User: Which surface does this nanobody cover on its target, an aminotransferase class I/II-fold pyridoxal phosphate-dependent enzyme from Clostridium innocuum?

Target, possibly a single domain: MDGGEGLAEGFEPLHQCQQKTAQHYLKTQLPELHAVESQATYLLWIDCHVLHPFVDQFCDFLHKEHGLLVSKGSAYGKSGEDFIRINIACPNALMRTGLKRLSKGYRAFTKQFSECR

Starting nanobody: EVQLVESGGGLVQPGGSLRLSCAASGYTISDLITGWYRQAPGKGREFVAAIMWGGLTSYADSVKGRFTISRDNSKNTVYLQMNSLRAEDTAVYYCAARFLLYGRHYYWGQGTQVTVSS

In silico complex, binder last:
């Protein structure tokens, strides 16, 4: 397992900085997925509706092929089925590694579509 | 300008089987996410099954183990094999397709009626 549990709670300024860093990364490097603004600052919810209805399979692919364990939004009911959740209460280096794996995993998961064009 | 034509619906007894077909034209189906949705009277349209290029499939919980989606690229057609049919499967079944890269716009067929009745 390359993902840590992270800290349960931390000081508000640290989690806000990591939220902003992660949201900026997604906006610039993976704009097809949309971070959901959240008051639960150690959790990052990501809208993966572009992959509907394959979001659970995407999560499995990330874990199996890219070493990234994310929480399936489907575990939280039908309203969450197109979302994934990442714990970002961890050192910045580990967070950046996870975001890079997410981006690479997304591109690999969708690769056959991009290369056919 | 993707066009989808469903066929294979009909009346069947509980426990029976039907195979639906969705013939696509105007684009190659291997470049699409293609699937089936259904709508019973008075209800919203609900997801049934989908197939991605490369053969990855997804199913609604209510049909897992009973329905199988498949694709024949040479015929530009997607199939839904429906086994062990139940009264609650009664609905109009719609074929739907979309491009992954062009957002969430769906192309819809006109639908085919499936009625499961004793």
């Amino acid at each position: 397992m390359d993902g840590g549990e992270g800290l349960a709670e931390g000081f508000e300024p640290l989690h806000q900085c990591q939220q902003k860093t992660a949201q900026h990364y997604l906006k610039t490097q993976l704009p097809e997925l949309h971070a959901v603004e959240s008051q639960a600052t150690y959790l990052l919810w990501i809208d993966c509706h572009v992959l509907h209805p394959f979001v659970d399979q995407f999560c499995d692919f990330l874990h199996k092929e890219h070493g990234l364990l994310v929480s399936k939004g489907s575990a939280y009911g039908k309203s969450g089925e197109d979302f994934i959740r990442i714990n970002i209460a961890c050192p910045n280096a580990l967070m950046r590694t996870g975001l890079k794996r997410l981006s690479k995993g997304y591109r690999a998961f969708t690769k056959q579509f991009s290369e056919c064009r | 300008e993707v066009q989808l034509v469903e066929s294979g619906g009909g009346l069947v007894q509980p426990g029976g089987s039907l195979r639906l077909s969705c013939a696509a034209s105007g684009y190659t189906i291997s470049d699409l996410i293609t699937g089936w949705y259904r709508q019973a009277p008075g209800k919203g349209r609900e997801f049934v099954a989908a197939i991605m290029w490369g053969g990855l499939t997804s199913y609604a919980d209510s049909v897992k183990g009973r329905f199988t989606i498949s694709r024949d690229n040479s015929k530009n057609t997607v199939y839904l094999q429906m086994n062990s049919l139940r009264a609650e499967d009664t609905a109009v079944y719609y074929c739907a397709a979309r491009f992954l890269l062009y957002g969430r716009h769906y192309y819809w067929g006109q639908g085919t009626q499936v009625t499961v009745s004793s």

Reply: It covers the target's H52–P53–F54 loop, nearby helical residues, and the C-terminal stretch from F109 to R117. Numbering is sequential along each chain, not an antibody scheme. All structures and outcomes here are computed, not measured. Each trial changes the binder and is compared with the baseline, the best design so far.

User: What do D31→R, I51→F, S58→G and F99→N do?

Reply: D31 in CDR1 forms a salt bridge with target R117. In CDR2, I51 grazes target F54, while S58 rests against P53 and F54 and hydrogen-bonds to P53's backbone. F99 in CDR3 has no steady partner. The variant ranks lower, with no reliable pose. Charge repulsion at 31 may contribute.

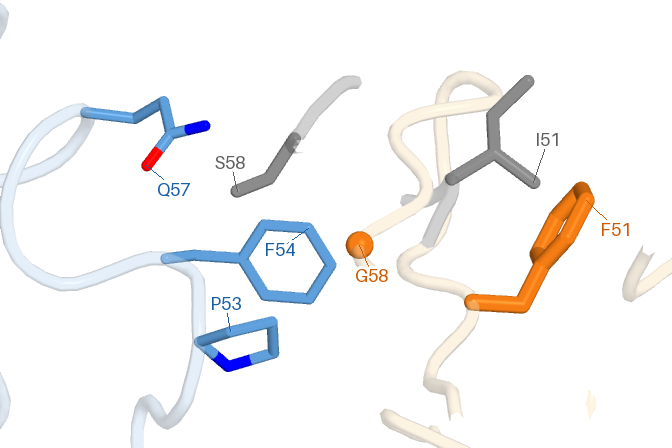
S58→G and I51→F near target P53, F54 and Q57, with old side chains gray, new ones orange and target residues blue. In every panel, a dashed line is a polar contact in that particular model; only those that persist from model to model count as bonds in the text.

User: And D31→Q, I33→V, M52→I and S58→V?

Reply: I33 in CDR1 touches target F54, and M52 in CDR2 touches F54, F109 and F113. Binding is predicted to weaken. The pose is uncertain, but reshaping several neighbors of target F54 may spoil the fit.

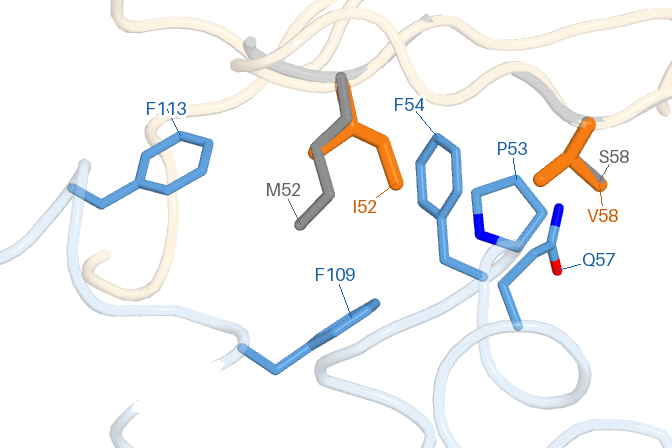
S58→V and M52→I overlaid on the baseline pose, near target P53, F54 and F113.

User: What about A50→L, I51→V, S58→L and F99→A?

Reply: A50 in CDR2, like S58, lies against target P53 and F54. This combination ranks lower and has no dependable placement. Two leucines may crowd that loop.

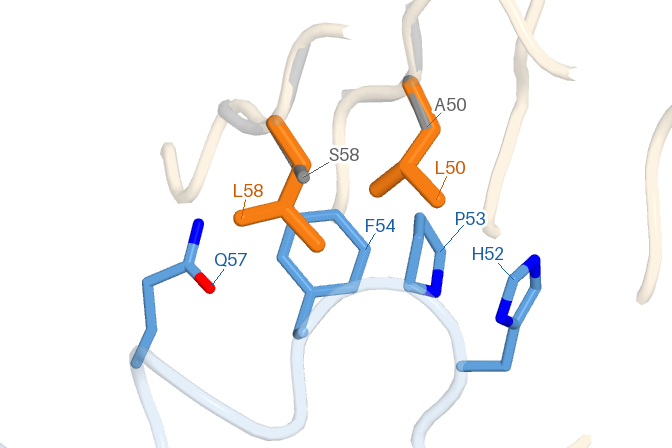
S58→L and A50→L overlaid on the baseline pose, near target P53 and F54.

User: How do R98→Q and L101→Y fare, both in CDR3?

Reply: R98 hydrogen-bonds to the backbone of target V50 and H52, and L101 brushes S114. Predicted binding weakens, and the pose is unresolved. Shorter glutamine may not reach those backbone groups.

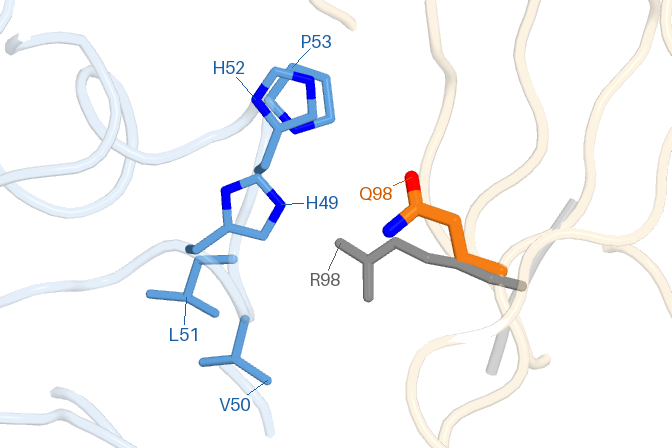
R98→Q overlaid on the baseline pose, near target V50 and H52.

User: Suppose D31→Y comes with R98→N?

Reply: These replace the partners of target R117 and of the V50 and H52 backbone. The pair ranks lower, without a trustworthy pose. Either polar loss could matter.

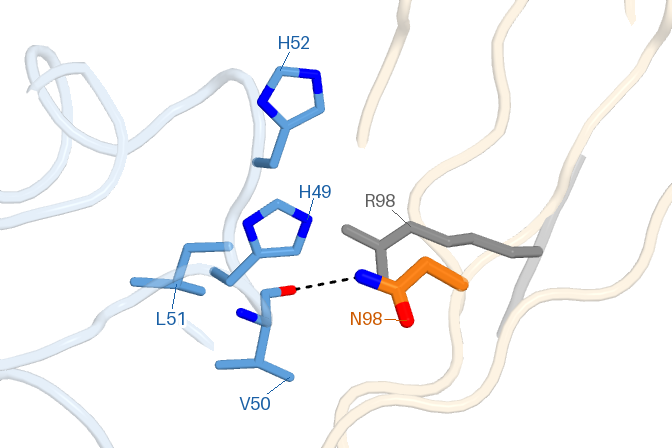
R98→N near target V50 and H52.

User: And Y27→F with R98→D?

Reply: Y27 in CDR1 makes no lasting contact, unlike the backbone-binding R98. Weaker binding is predicted, with the placement unclear. Aspartate cannot donate arginine's hydrogen bonds, a plausible cause.

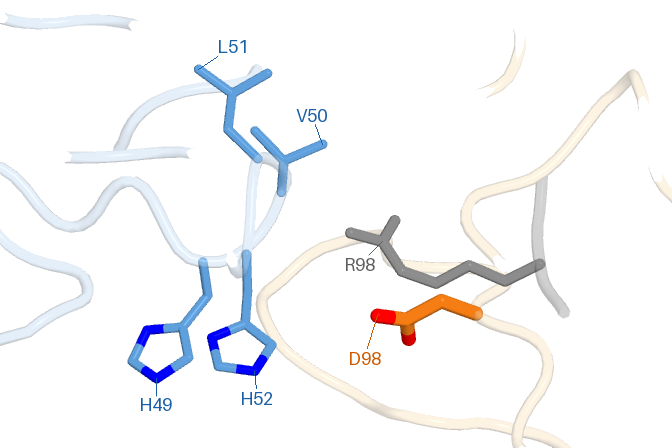
R98→D near target V50 and H52.

User: What happens with D31→N, L32→F, S58→A and L101→I?

Reply: L32 in CDR1 has no steady contact; the others meet target R117, the P53–F54 loop and, lightly, S114. The ranking is about level, so the baseline stays. N31 touches target C116, F32 and I101 touch F113, and A58 keeps the loop packing. Binder W53 and R98 gain backbone hydrogen bonds, while M52 leaves target F113. These gains may offset the lost salt bridge and serine hydrogen bond.

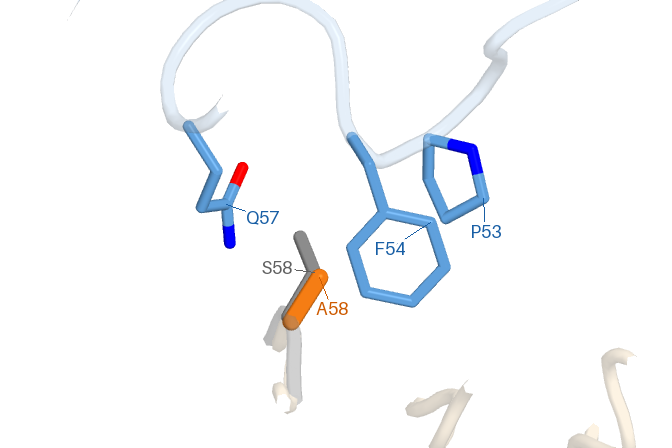
S58→A near target P53, F54 and Q57.

User: How about L32→K, I33→V, M52→F and S58→D?

Reply: All but L32 border target F54. The set ranks lower, and no clear pose emerges. A rigid ring and a charge may fit poorly against this greasy patch.

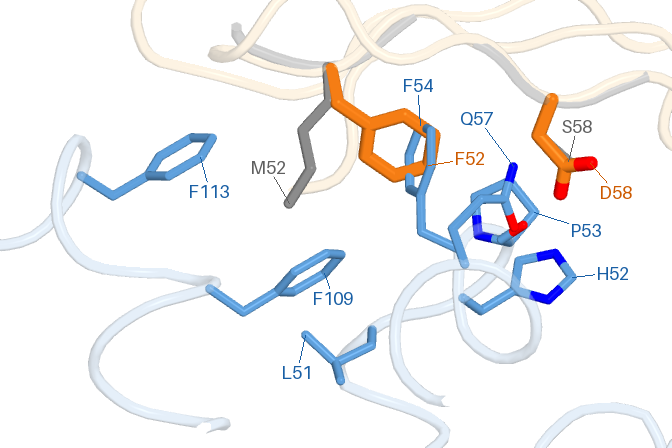
M52→F and S58→D overlaid on the baseline pose, near target P53, F54 and F113.

User: What of Y27→F, W53→F, S58→I and R98→K?

Reply: W53 in CDR2 leans on target Q112 and F113, while S58 and R98 hold the H52–F54 loop. These changes are predicted to weaken binding. With the pose uncertain, no single cause stands out.

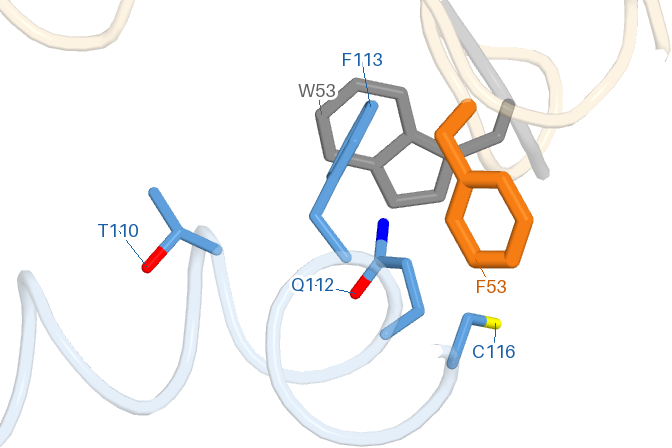
W53→F overlaid on the baseline pose, near target Q112 and F113.

User: And D31→N, A50→G, T57→I and F99→R?

Reply: T57 in CDR2 hydrogen-bonds through its backbone to target Q57; D31 meets R117, and A50 the loop. The ranking hardly moves, and the baseline stays. The pose is too doubtful for contacts to explain this.

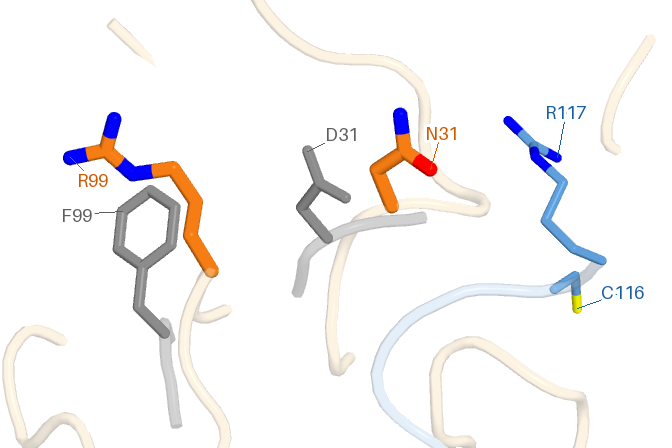
D31→N and F99→R near target C116 and R117.

User: What do W53→R and Y102→R do?

Reply: W53 rests on target Q112 and F113, and Y102 in CDR3 has no steady partner. The pair ranks far higher and becomes the baseline. R53 keeps the F113 contact and hydrogen-bonds to target S114's backbone, while R102 only skims E115 and C116. Binder L100 gains packing on target S114, and L101 on T110, though D31's salt bridge disappears. Arginine may suit this helix end by combining a greasy stem with hydrogen-bond donors, but neither change is tested alone.

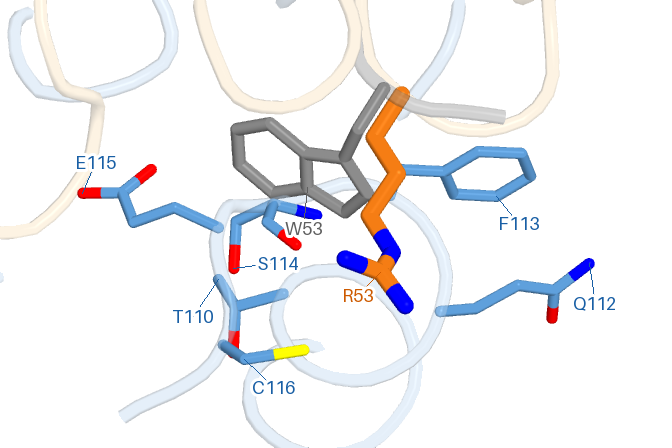
W53→R near target Q112, F113 and S114.

User: From there, what about I33→M and L100→F?

Reply: I33 touches target F54. L100 in CDR3 touches L51, T110 and S114, with a backbone hydrogen bond to E115. Predicted binding is essentially unchanged, so neither is kept. M33 adds target P53, and F100 loses only T110. Binder L101 gains target V50 as R98 loses its bond there. Both positions seem to tolerate another hydrophobic shape.

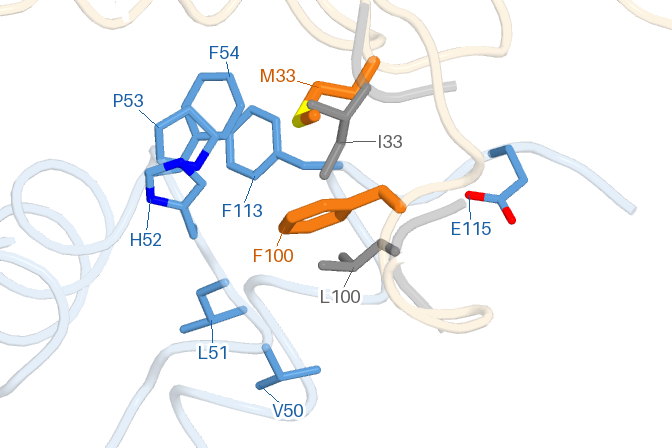
L100→F and I33→M near target L51, P53, F54 and E115.

User: And M52→W with L101→Y?

Reply: M52 now contacts target F54 and F113, while L101 contacts T110 and S114 and bonds through its backbone to E115. The variant ranks lower. W52 keeps target F54 but trades F113 for F109 and T110. Y101 only grazes the target, and binder L100 loses L51 and S114. The larger rings may dislodge CDR3.

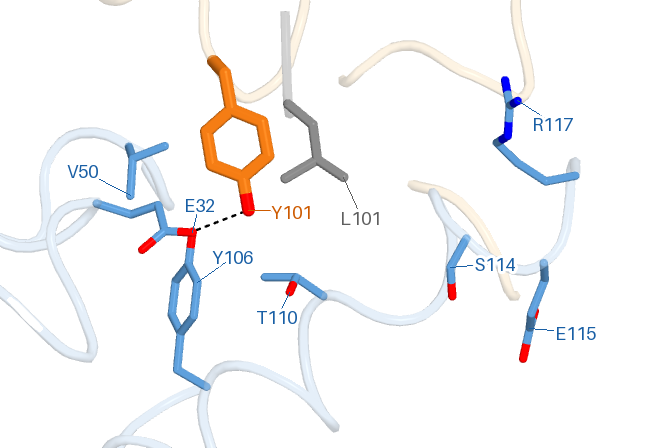
L101→Y near target E32, Y106 and T110.

User: How do I51→P and R53→G fare?

Reply: I51 brushes target F54, and R53 engages F113 and S114. Binding is predicted to weaken sharply, with no credible pose. Glycine removes arginine's reach, and proline may distort the strand leading into the CDR2 loop.

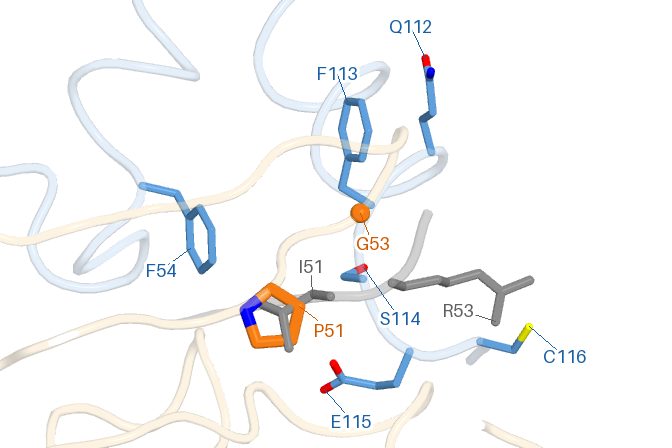
R53→G and I51→P overlaid on the baseline pose, near target F54, F113 and S114.

User: What about S58→Y and R104→E?

Reply: S58 sits against target P53 and F54, and R104 in CDR3 against H49. This pair ranks far lower and lacks a settled pose. Tyrosine may be too large for the spot, though the charge reversal could also contribute.

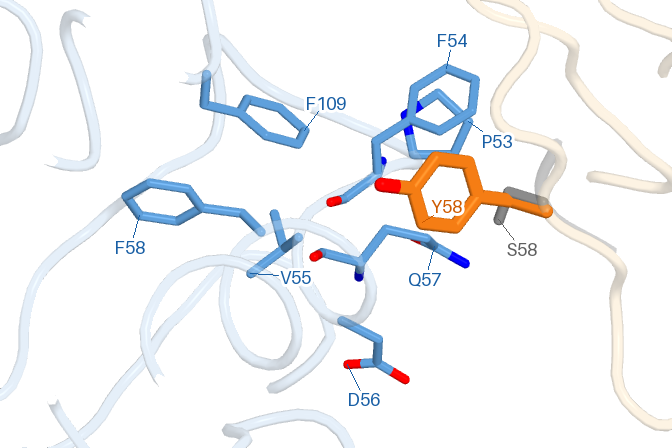
S58→Y overlaid on the baseline pose, near target P53, F54 and Q57.

User: And R98→T with Y106→A?

Reply: R98 bonds to the target's V50 and H52 backbone, and Y106 in CDR3 grazes H52. The design ranks lower. Neither replacement holds a contact. Binder S58 gains a hydrogen bond to target Q57 but loses packing on P53, L101 leaves T110, and R104 leaves H49. CDR3 probably loses support with little in return.

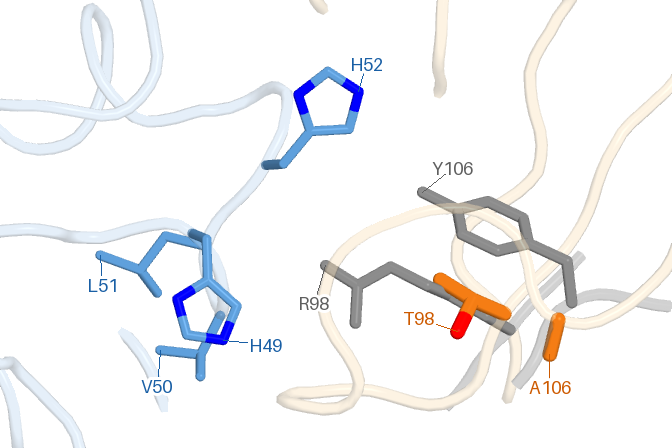
R98→T and Y106→A near target V50 and H52.

User: What do M52→S, R98→T, F99→K and H105→F do?

Reply: M52 touches target F54 and F113, R98 binds the V50 and H52 backbone, and F99 now touches E115. H105 in CDR3 has no steady partner. Together they are predicted to strengthen binding and become the baseline.

The pose shifts. S52 keeps both target phenylalanines, F105 meets P53, and T98 and K99 hold no contacts. Binder I33 gains target F113, F47 gains H52, and R53 bonds to F113's backbone. Binder A50 and S58 lose packing on target P53, and L56 on F113. A smaller residue at 52 and a ring against proline may allow a seating that no longer needs R98, but the credit belongs to the set.

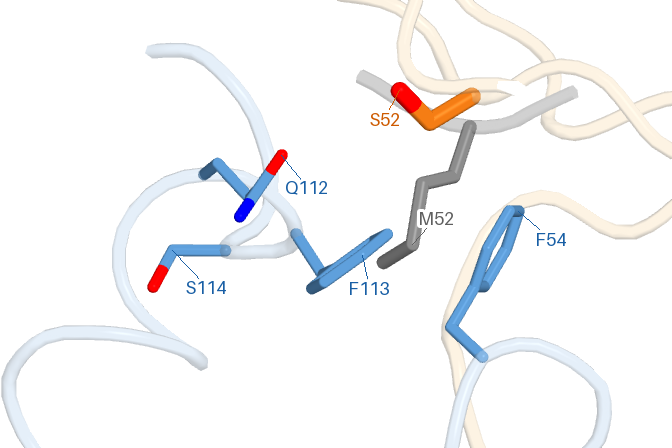
M52→S near target F54 and F113.

User: And S52→H, R53→W, G54→S and K99→F?

Reply: S52 touches target F54 and F113, and R53 bonds to the backbone of Q112, F113 and S114. Binder G54, in CDR2, and K99 have no steady partners. The result ranks far lower, with no convincing pose. Tryptophan probably cannot replace arginine's hydrogen bonds, and histidine may crowd the phenylalanines.

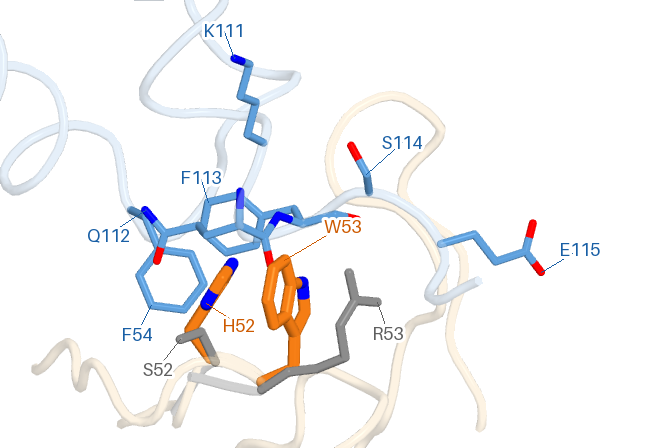
R53→W and S52→H overlaid on the baseline pose, near target F54, Q112, F113 and S114.

User: Which design is best overall?

Reply: The one carrying M52→S, W53→R, R98→T, F99→K, Y102→R and H105→F. It ranks far higher than the start, though its predicted interface is only moderately confident.

Final nanobody: EVQLVESGGGLVQPGGSLRLSCAASGYTISDLITGWYRQAPGKGREFVAAISRGGLTSYADSVKGRFTISRDNSKNTVYLQMNSLRAEDTAVYYCAATKLLRGRFYYWGQGTQVTVSS

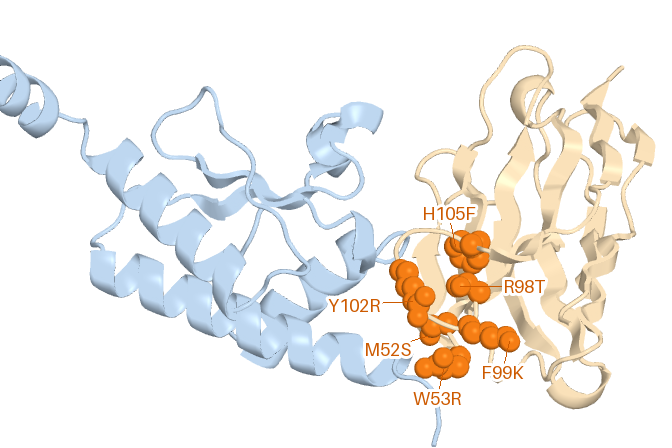
The final complex, with the target pale blue, the binder pale orange and changed side chains as orange spheres.

User: What does this target want from a binder?

Reply: The predictions favor hydrophobic cover for target F54 and F113, supplied by binder I33, L56 and L101, with small residues at 50, 52 and 58. They favor arginine at binder 53, bonding to the target's Q112–S114 backbone, and aromatic rings at 47 and 105 against target P53. At the edges of the modelled interface, framework Y37 hydrogen-bonds to target H52, framework E46 pairs with K78, and G103 bonds backbone to backbone with V50.

The predictions disfavor replacing binder R53, putting branched or aromatic residues at 52, or going larger than serine at 58. Replacing R98 ranks lower except in the set that shifts the pose. Every trial combines changes, so these are patterns, not isolated effects.